# A nanobody interface on a Pseudomonas tetratricopeptide repeat protein

The surface covered by the nanobody (VHH) was a mostly helical face of a Pseudomonas tetratricopeptide repeat protein, where exposed leucines lay among glutamates and other polar side chains.

Target sequence: MPCTPVLSALLLLFSVAASAYAQAGERSAPARSNNASTLLIETASQQYADGQLDQAAATLERALHIQPNNPATLHYLGVLRLQQGQYEQAENLALRSNLRVGANHALRNRNLQLIEAAHKAQRPDMLPTTAH

Starting nanobody: QVQLQESGGGLVQPGGSLRLSCAASGSTSGIKLMGWYRQAPGKQRELVAAILKRGSAVYADSVKGRFTISRDNAKNTVYLQMNSLKPEDTAVYYCTAYDSSTSREYWGQGTQVTVSS

In silico complex, binder last:
């Protein structure tokens, strides 16, 4: 069963983060905690690609220990929690991510969609089944 | 369509308190998330606090322990209790609501909060 919108969002977010950190001139000493968190995000991306969802989630949790408010990491972990059926955790992570997205409207919208997806998965009776 | 009506802003001295309210009206049954953003002059708009229909809430670090968000689902109203106010809290505060059934987000007109001697 293809979960194309969720997979595409996760892959795009990992790709954007990797590209942003690949810029050569931005790796100076003030970014030391950013460098460690970036390596963990890249590790989680590889683990996800290998189908190791539990390991990817644990690696993202380590990245959050270094940067507790990184909005991309919070979003990625929220997507993994949704896939693991931990819907309330996915909703909370999306909200935490939205505290930090700033002007990143694309990520903000993806977090709202994550909340929507988690909500619908918890409440299948929201589907139209009978007319009243 | 959902309409948001904010109230409770004003001028207050440092250390004082205000309570913001935001009532949602119209087709409100799908509203999953409500919250407050603020925008100070020359700064980006930021999320202050948000609350899910089930009661789970988040707060910006700058307001934790001073602000409390709460929600009355029967009245479709969200509140922001703002204690120990600081000059840095001076901003226009915007109520927001997200309807997860239509994927629409609604914004209020904003209410001014000014914390000054």
């Amino acid at each position: 069963m293809p979960c194309t919108p969720v997979l595409s969002a996760l892959l795009l977010l990992f790709s954007v983060a990797a590209s942003a950190y690949a810029q050569a001139g931005e790796r100076s000493a003030p970014a030391r905690s950013n460098n460690a968190s970036t390596l963990l995000i890249e590790t989680a991306s590889q683990q996800y690609a290998d189908g190791q969802l539990d390991q990817a989630a644990a690696t993202l949790e380590r990245a959050l220990h270094i940067q507790p408010n990184n909005p991309a990491t919070l979003h990625y972990l929220g997507v993994l929690r949704l896939q693991q059926g931990q819907y309330e955790q996915a909703e909370n992570l999306a909200l935490r991510s939205n505290l930090r997205v700033g002007a990143n409207h694309a990520l903000r919208n993806r977090n709202l969609q994550l909340i929507e997806a988690a909500h619908k998965a918890q409440r299948p009776d929201m589907l139209p089944t009978t007319a009243h | 369509q959902v309409q948001l009506q904010e109230s409770g802003g004003g001028l207050v001295q440092p250390g004082g308190s205000l309570r913001l309210s935001c009532a949602a009206s119209g087709s409100t049954s799908g509203i999953k998330l409500m919250g407050w953003y603020r925008q100070a002059p020359g700064k980006q708009r930021e999320l202050v606090a948000a609350i899910l229909k089930r009661g789970s809430a988040v707060y910006a670090d700058s307001v934790k322990g001073r602000f409390t968000i709460s929600r009355d689902n029967a009245k479709n109203t969200v509140y922001l209790q703002m204690n120990s106010l600081k000059p840095e809290d001076t901003a226009v505060y915007y109520c927001t609501a997200y309807d997860s059934s239509t994927s629409r987000e609604y914004w209020g007109q904003g209410t001014q909060v000014t914390v000054s001697s």

All structures and outcomes were computed rather than measured, with each replacement judged from the predicted interface. Numbering is sequential along each chain and follows no antibody scheme.

In the starting model, binder L33, L47, L52 and V58 covered a patch around target L95 and L99. Binder K32 and R54 paired with target glutamates, while CDR3 reached target R108, L112 and E116. Each trial modified the best design so far, called the working design.

## Contacts with the target's glutamates

In trial 1, predicted binding by the Y98R+D99N variant far surpassed that of the starting design. In CDR3, arginine kept the tyrosine's contact with target L112 and turned a hydrogen bond to target E116 into a salt bridge, although it sat near the like-charged target R108. Binder N99 only grazed target E116, but removing a negative charge there may have eased repulsion. The two effects were not separated, and both replacements were carried forward.

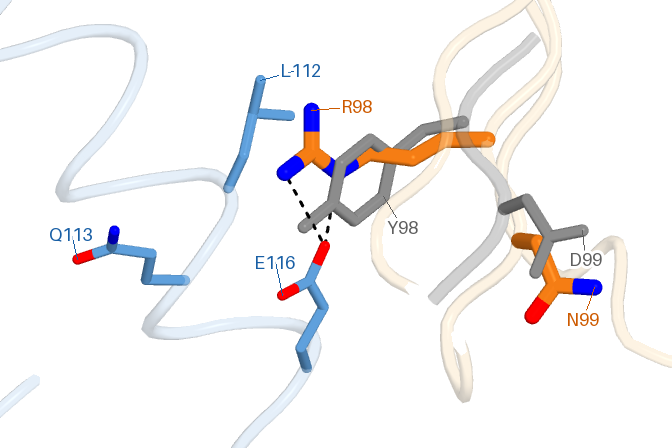
Y98R+D99N beside target L112, Q113 and E116, with old side chains in gray, new ones in orange and target residues in blue. Here and below, any dashes link polar atoms that lie close in one sampled model; the description keeps to bonds found in a majority of the models.

In trial 2, R54S+R98Y was predicted to be unfavorable relative to the working design. In CDR2, R54 had formed salt bridges with target E88 and E91 and a hydrogen bond to target N92, whereas serine made no lasting contact. Binder S56 also lost its bond to N92, and Y98 returned to a hydrogen bond with target E116. Lost charge pairing was a plausible cause, and neither replacement was kept.

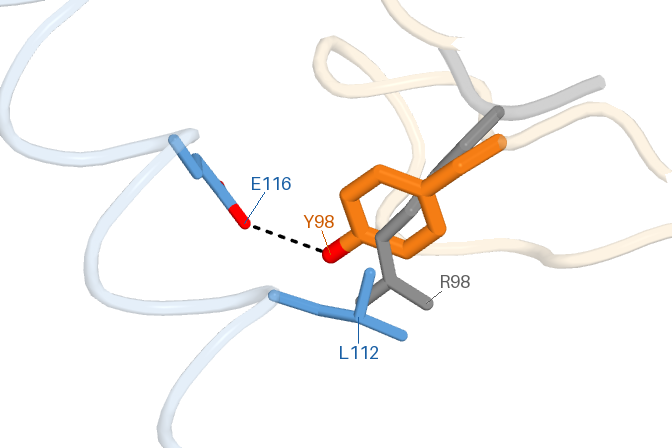
R98Y beside target L112 and E116.

## The patch around target L95 and L99

Against the working design, L33F+Y59D in trial 3 was computed to be far worse. In CDR1, L33 had rested against target L95, while Y59 in CDR2 had only brushed target L99. The variant could not be placed reliably on the target, so its contacts were unknown. The larger ring may have crowded the patch, or the aspartate may have been poorly tolerated beside it.

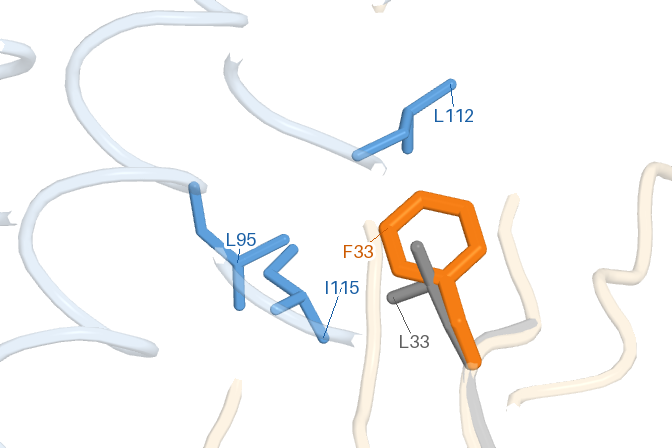
L33F laid onto the earlier design's pose, with target L95, L112 and I115.

In trial 4, predicted binding by the V58L variant fell far behind that of the working design. This CDR2 valine had nestled against target L95 and L99, and with leucine no dependable binding orientation emerged. Because both side chains are hydrophobic, the loss suggested a tight constraint on size or branching.

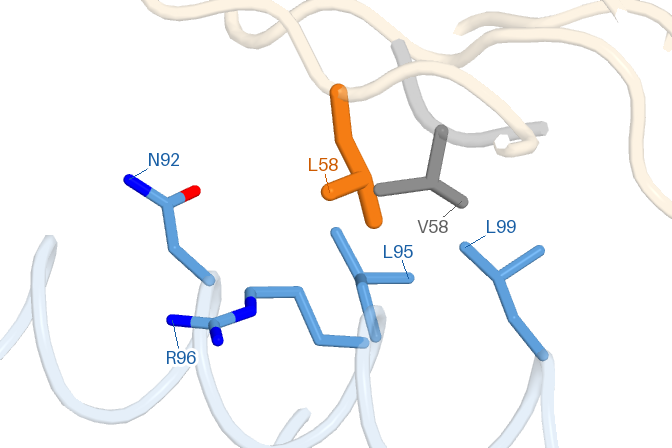
V58L among target N92, L95, R96 and L99.

## Polar contacts of CDR2 and CDR3

In trial 5, R54N+E105Q was predicted to be strongly unfavorable. The pair removed the charges that linked binder R54 to target E88 and E91, and binder E105 in CDR3 to target R108. The resulting complex was too uncertain to interpret. Neutral amides cannot form salt bridges, so weakening both sites at once may have explained the loss.

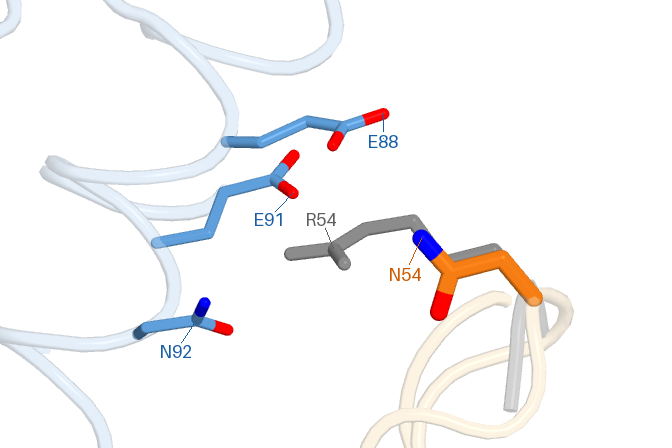
R54N laid onto the earlier design's pose, with target E88, E91 and N92.

Compared with the working design, N99D+S103Y in trial 6 was computed to be worse. In CDR3, S103 had hydrogen-bonded to target E116; tyrosine instead lay against that glutamate and bonded to target K120. Binder residue 99 stayed at the fringe of E116 but regained its negative charge. Either repulsion or the lost serine bond could have been responsible. The working design still carried only Y98R+D99N.

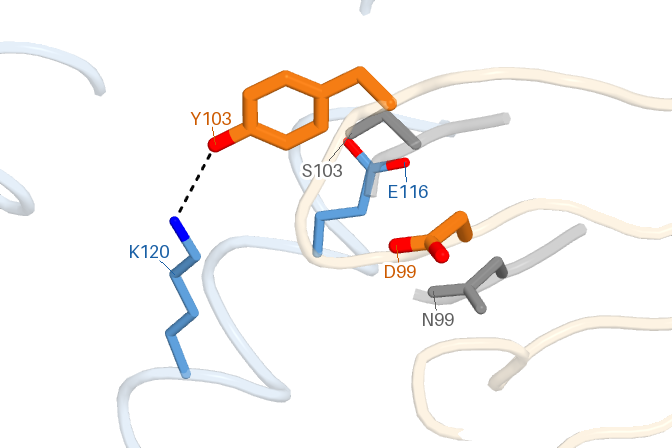
N99D+S103Y near target E116 and K120.

## The surface around target I115 and H119

In trial 7, predicted binding by the K32Y variant surpassed that of the working design. The CDR1 lysine had formed a salt bridge with target E91 and had both touched and hydrogen-bonded to target H119. Tyrosine gave up those polar bonds and lay across target I115, E116 and H119. The broad contact of an aromatic ring apparently outweighed the lost charge pair, and K32Y joined the working design.

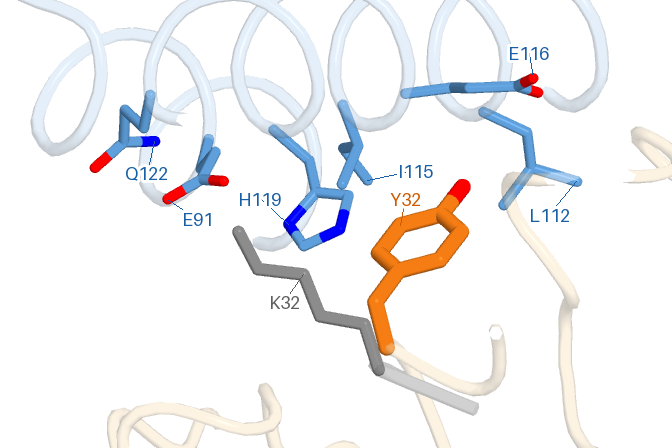
K32Y with target residues including E91, I115, E116 and H119.

In trial 8, A50V+S100N had no clear predicted effect. V50 in CDR2 made fuller contact with target L95 than alanine had, and N100 in CDR3 turned glancing contacts into packing against target E116 and a hydrogen bond to target H119. However, binder L33 lost contact with L95, and binder Y32 exchanged target E116 for E91. Gains and losses may have canceled, and the pair was not kept.

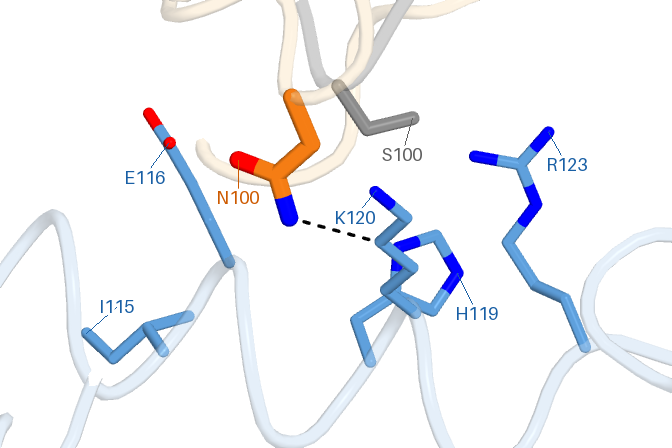
S100N near target I115, E116, H119, K120 and R123.

Against the working design, Y32Q+S100E in trial 9 was computed to be far worse. No trustworthy complex was obtained. Glutamine removed the ring that had covered target I115 and H119, while glutamate replaced a lightly engaged serine with a negative charge near target E116. Either could have contributed.

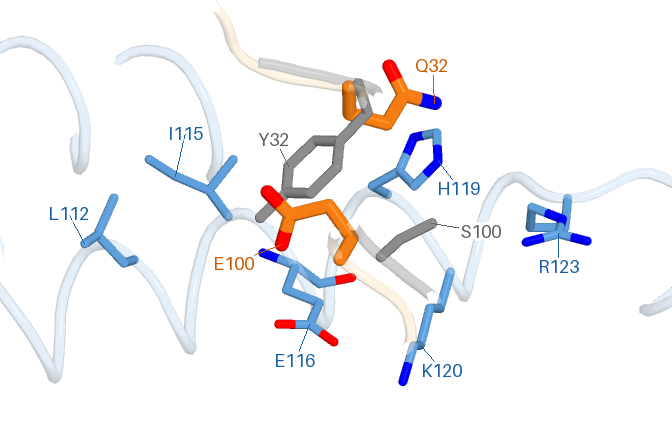
Y32Q+S100E laid onto the earlier design's pose, with target residues including I115, E116 and H119.

## CDR2 and the surface around target N92

In trial 10, predicted binding by the L52K+S100Q variant trailed that of the working design by a wide margin. In CDR2, L52 had leaned on target E91 and L95, whereas binder S100 had been peripheral. The variant's placement was unresolved. Lysine may have been costly to bury beside a leucine despite the nearby glutamates, although the glutamine's share was unknown.

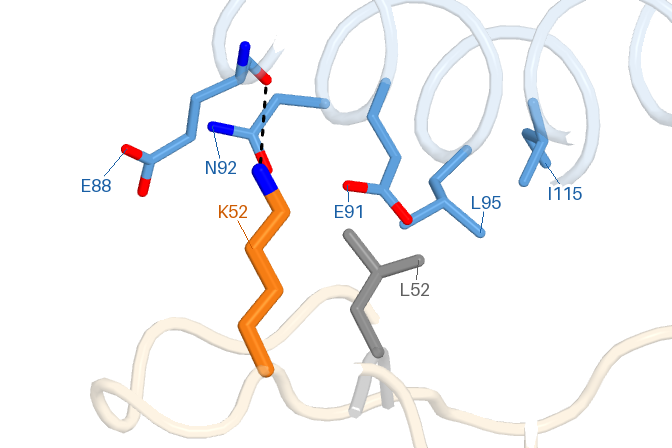
L52K among target E88, E91, N92, L95 and I115.

In trial 11, L52Y+S56T was predicted to be strongly unfavorable. Both sites lay in CDR2, where L52 had contacted target E91 and L95, and S56 had hydrogen-bonded to target N92. The new contacts again could not be assigned. Tyrosine may have been too bulky for the leucine's space, while threonine added only a methyl group.

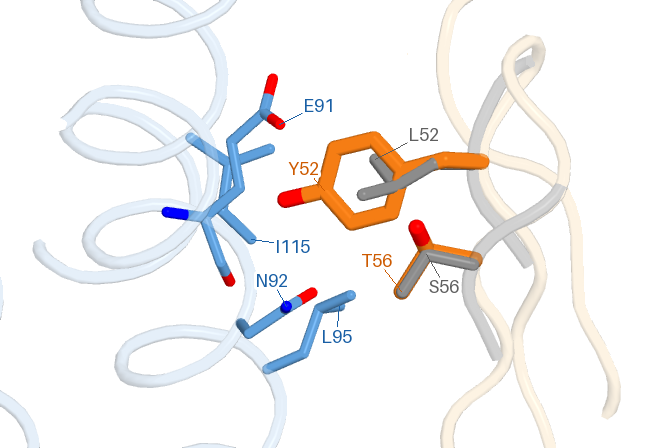
L52Y+S56T laid onto the earlier design's pose, with target E91, N92, L95 and I115.

Compared with the working design, S56T alone in trial 12 was computed to be about equivalent. Threonine lost the hydrogen bond and only skimmed target N92, while binder R54 traded a bond to the backbone of target E88 for one to target Q122. The serine's bond thus appeared dispensable, pointing to L52Y as the main liability in trial 11. S56T was not retained.

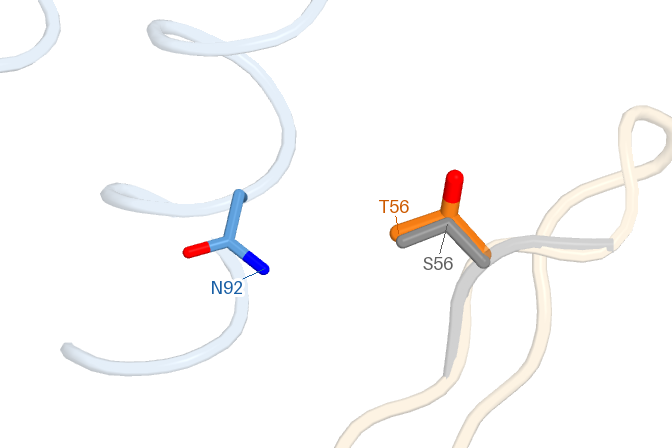
S56T beside target N92.

## The stretch from target R108 to H119

In trial 13, predicted binding by the S56A+E105Q variant resembled that of the working design. Alanine gave up the hydrogen bond to target N92. Glutamine lost the salt bridge to target R108 and merely grazed target L112, and framework Y37 of the binder also lost its bond to R108. Binder Y32 gained a bond to target E91, but the contacts did not fully explain this tolerance. Neither replacement was kept.

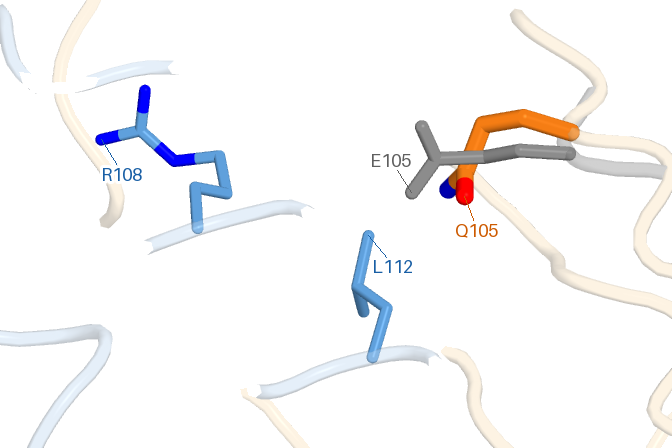
E105Q near target R108 and L112.

In trial 14, S103P+E105R was predicted to be strongly unfavorable. The original CDR3 residues had bonded to target E116 and R108, respectively, and the variant found no well-defined position. Proline removed a hydroxyl and may have distorted the loop, while arginine would have brought a positive charge toward target R108. Reversing this charge may have cost more than neutralizing it, though that effect was not isolated.

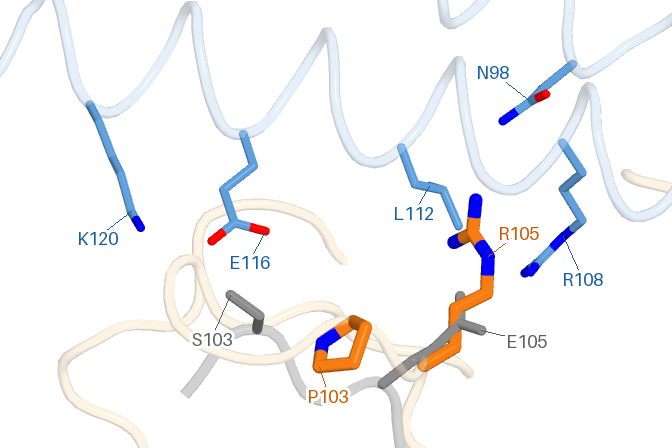
S103P+E105R laid onto the earlier design's pose, with target residues including R108, L112 and E116.

Against the working design, S100R+S103R in trial 15 was computed to be far worse. Binder R100 reached target H119 and M126, where serine had made only light contacts nearby. Binder R103 lay against target Q113 and replaced the hydrogen bond to target E116 with a salt bridge. These apparent gains did not explain the result. Added bulk or positive charge may have strained CDR3, where R98 again approached target R108.

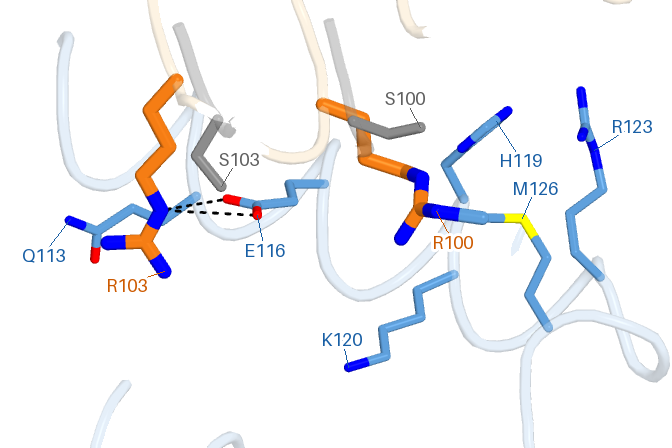
S100R+S103R with target residues including Q113, E116, H119 and M126.

In trial 16, predicted binding by the Y32S+S100T variant fell far short of that of the working design. The complex was too uncertain for its contacts to be read. Serine was probably too small to span target I115, E116 and H119 as tyrosine had, whereas threonine only modestly enlarged a peripheral CDR3 side chain. The working design remained that of trial 7.

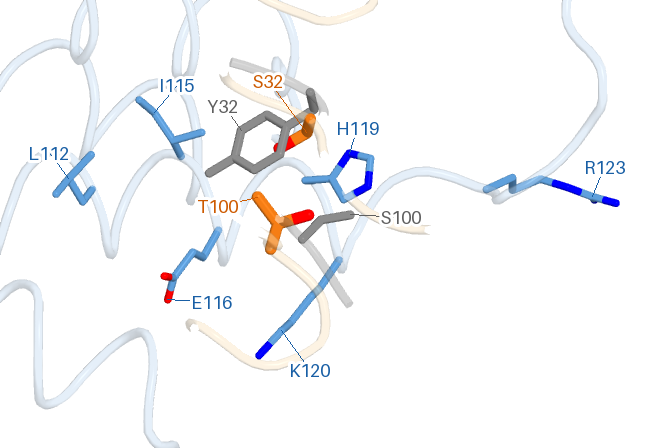
Y32S+S100T with target residues including I115, E116 and H119.

In trial 17, R98Y+S100T was predicted to be favorable. Binder Y98 kept the contact with target L112 and exchanged the salt bridge to target E116 for a hydrogen bond. In place of the loosely engaged serine, binder T100 settled against E116 and hydrogen-bonded to target H119. Binder Y32 left E116 and bonded to target E91. A closer joint fit may have outweighed the lost salt bridge, and both replacements were kept.

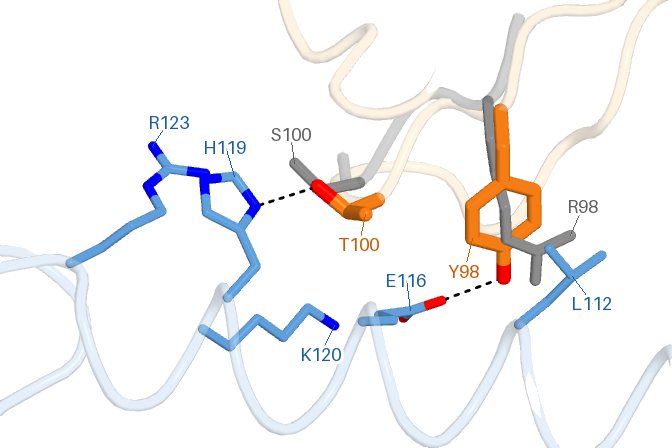
R98Y+S100T near target L112, E116, H119, K120 and R123.

## The interface as a whole

The best design came from trial 17 and differed from the start by K32Y+D99N+S100T. It was predicted to bind far better than the starting nanobody, through a confidently modelled interface that also included a salt bridge from binder framework D61 to target R100.

Final nanobody: QVQLQESGGGLVQPGGSLRLSCAASGSTSGIYLMGWYRQAPGKQRELVAAILKRGSAVYADSVKGRFTISRDNAKNTVYLQMNSLKPEDTAVYYCTAYNTSTSREYWGQGTQVTVSS

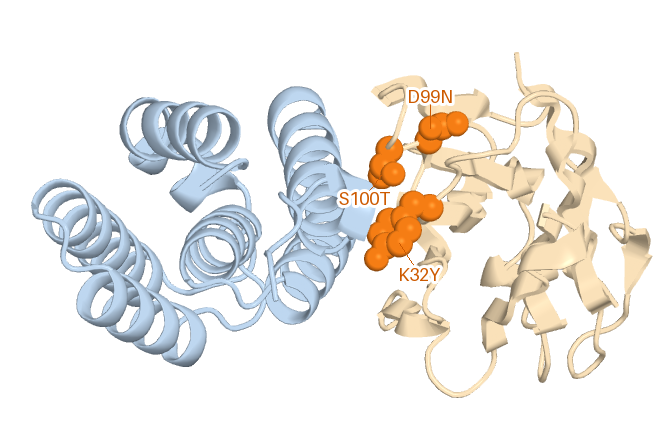
The final complex, with the target in pale blue, the binder in pale orange and side chains that differ from the start as orange spheres.

The predictions favored closely fitted aliphatic side chains over target L95 and L99, supplied by binder L33, L52 and V58 alongside the untested L47. Evidence against extra bulk was clearest at positions 58 and 52. They also favored tyrosine at binder position 32, against target I115 and H119, and arginine at position 54, facing target E88 and E91, although R54 was never replaced alone.

In CDR3, the preferred combination around target E116 was uncharged and able to hydrogen-bond: Y98, N99, T100 and S103, with arginine also accommodated at position 98. The polar contacts of binder S56 and E105 appeared dispensable when R54 and Y32 were present. Judging mostly from paired replacements, the binder changes to avoid were enlarging or charging the residues over the leucine patch, removing Y32 or R54, placing long or charged side chains at position 100, introducing bulk or proline at position 103, and reversing the charge that faced target R108.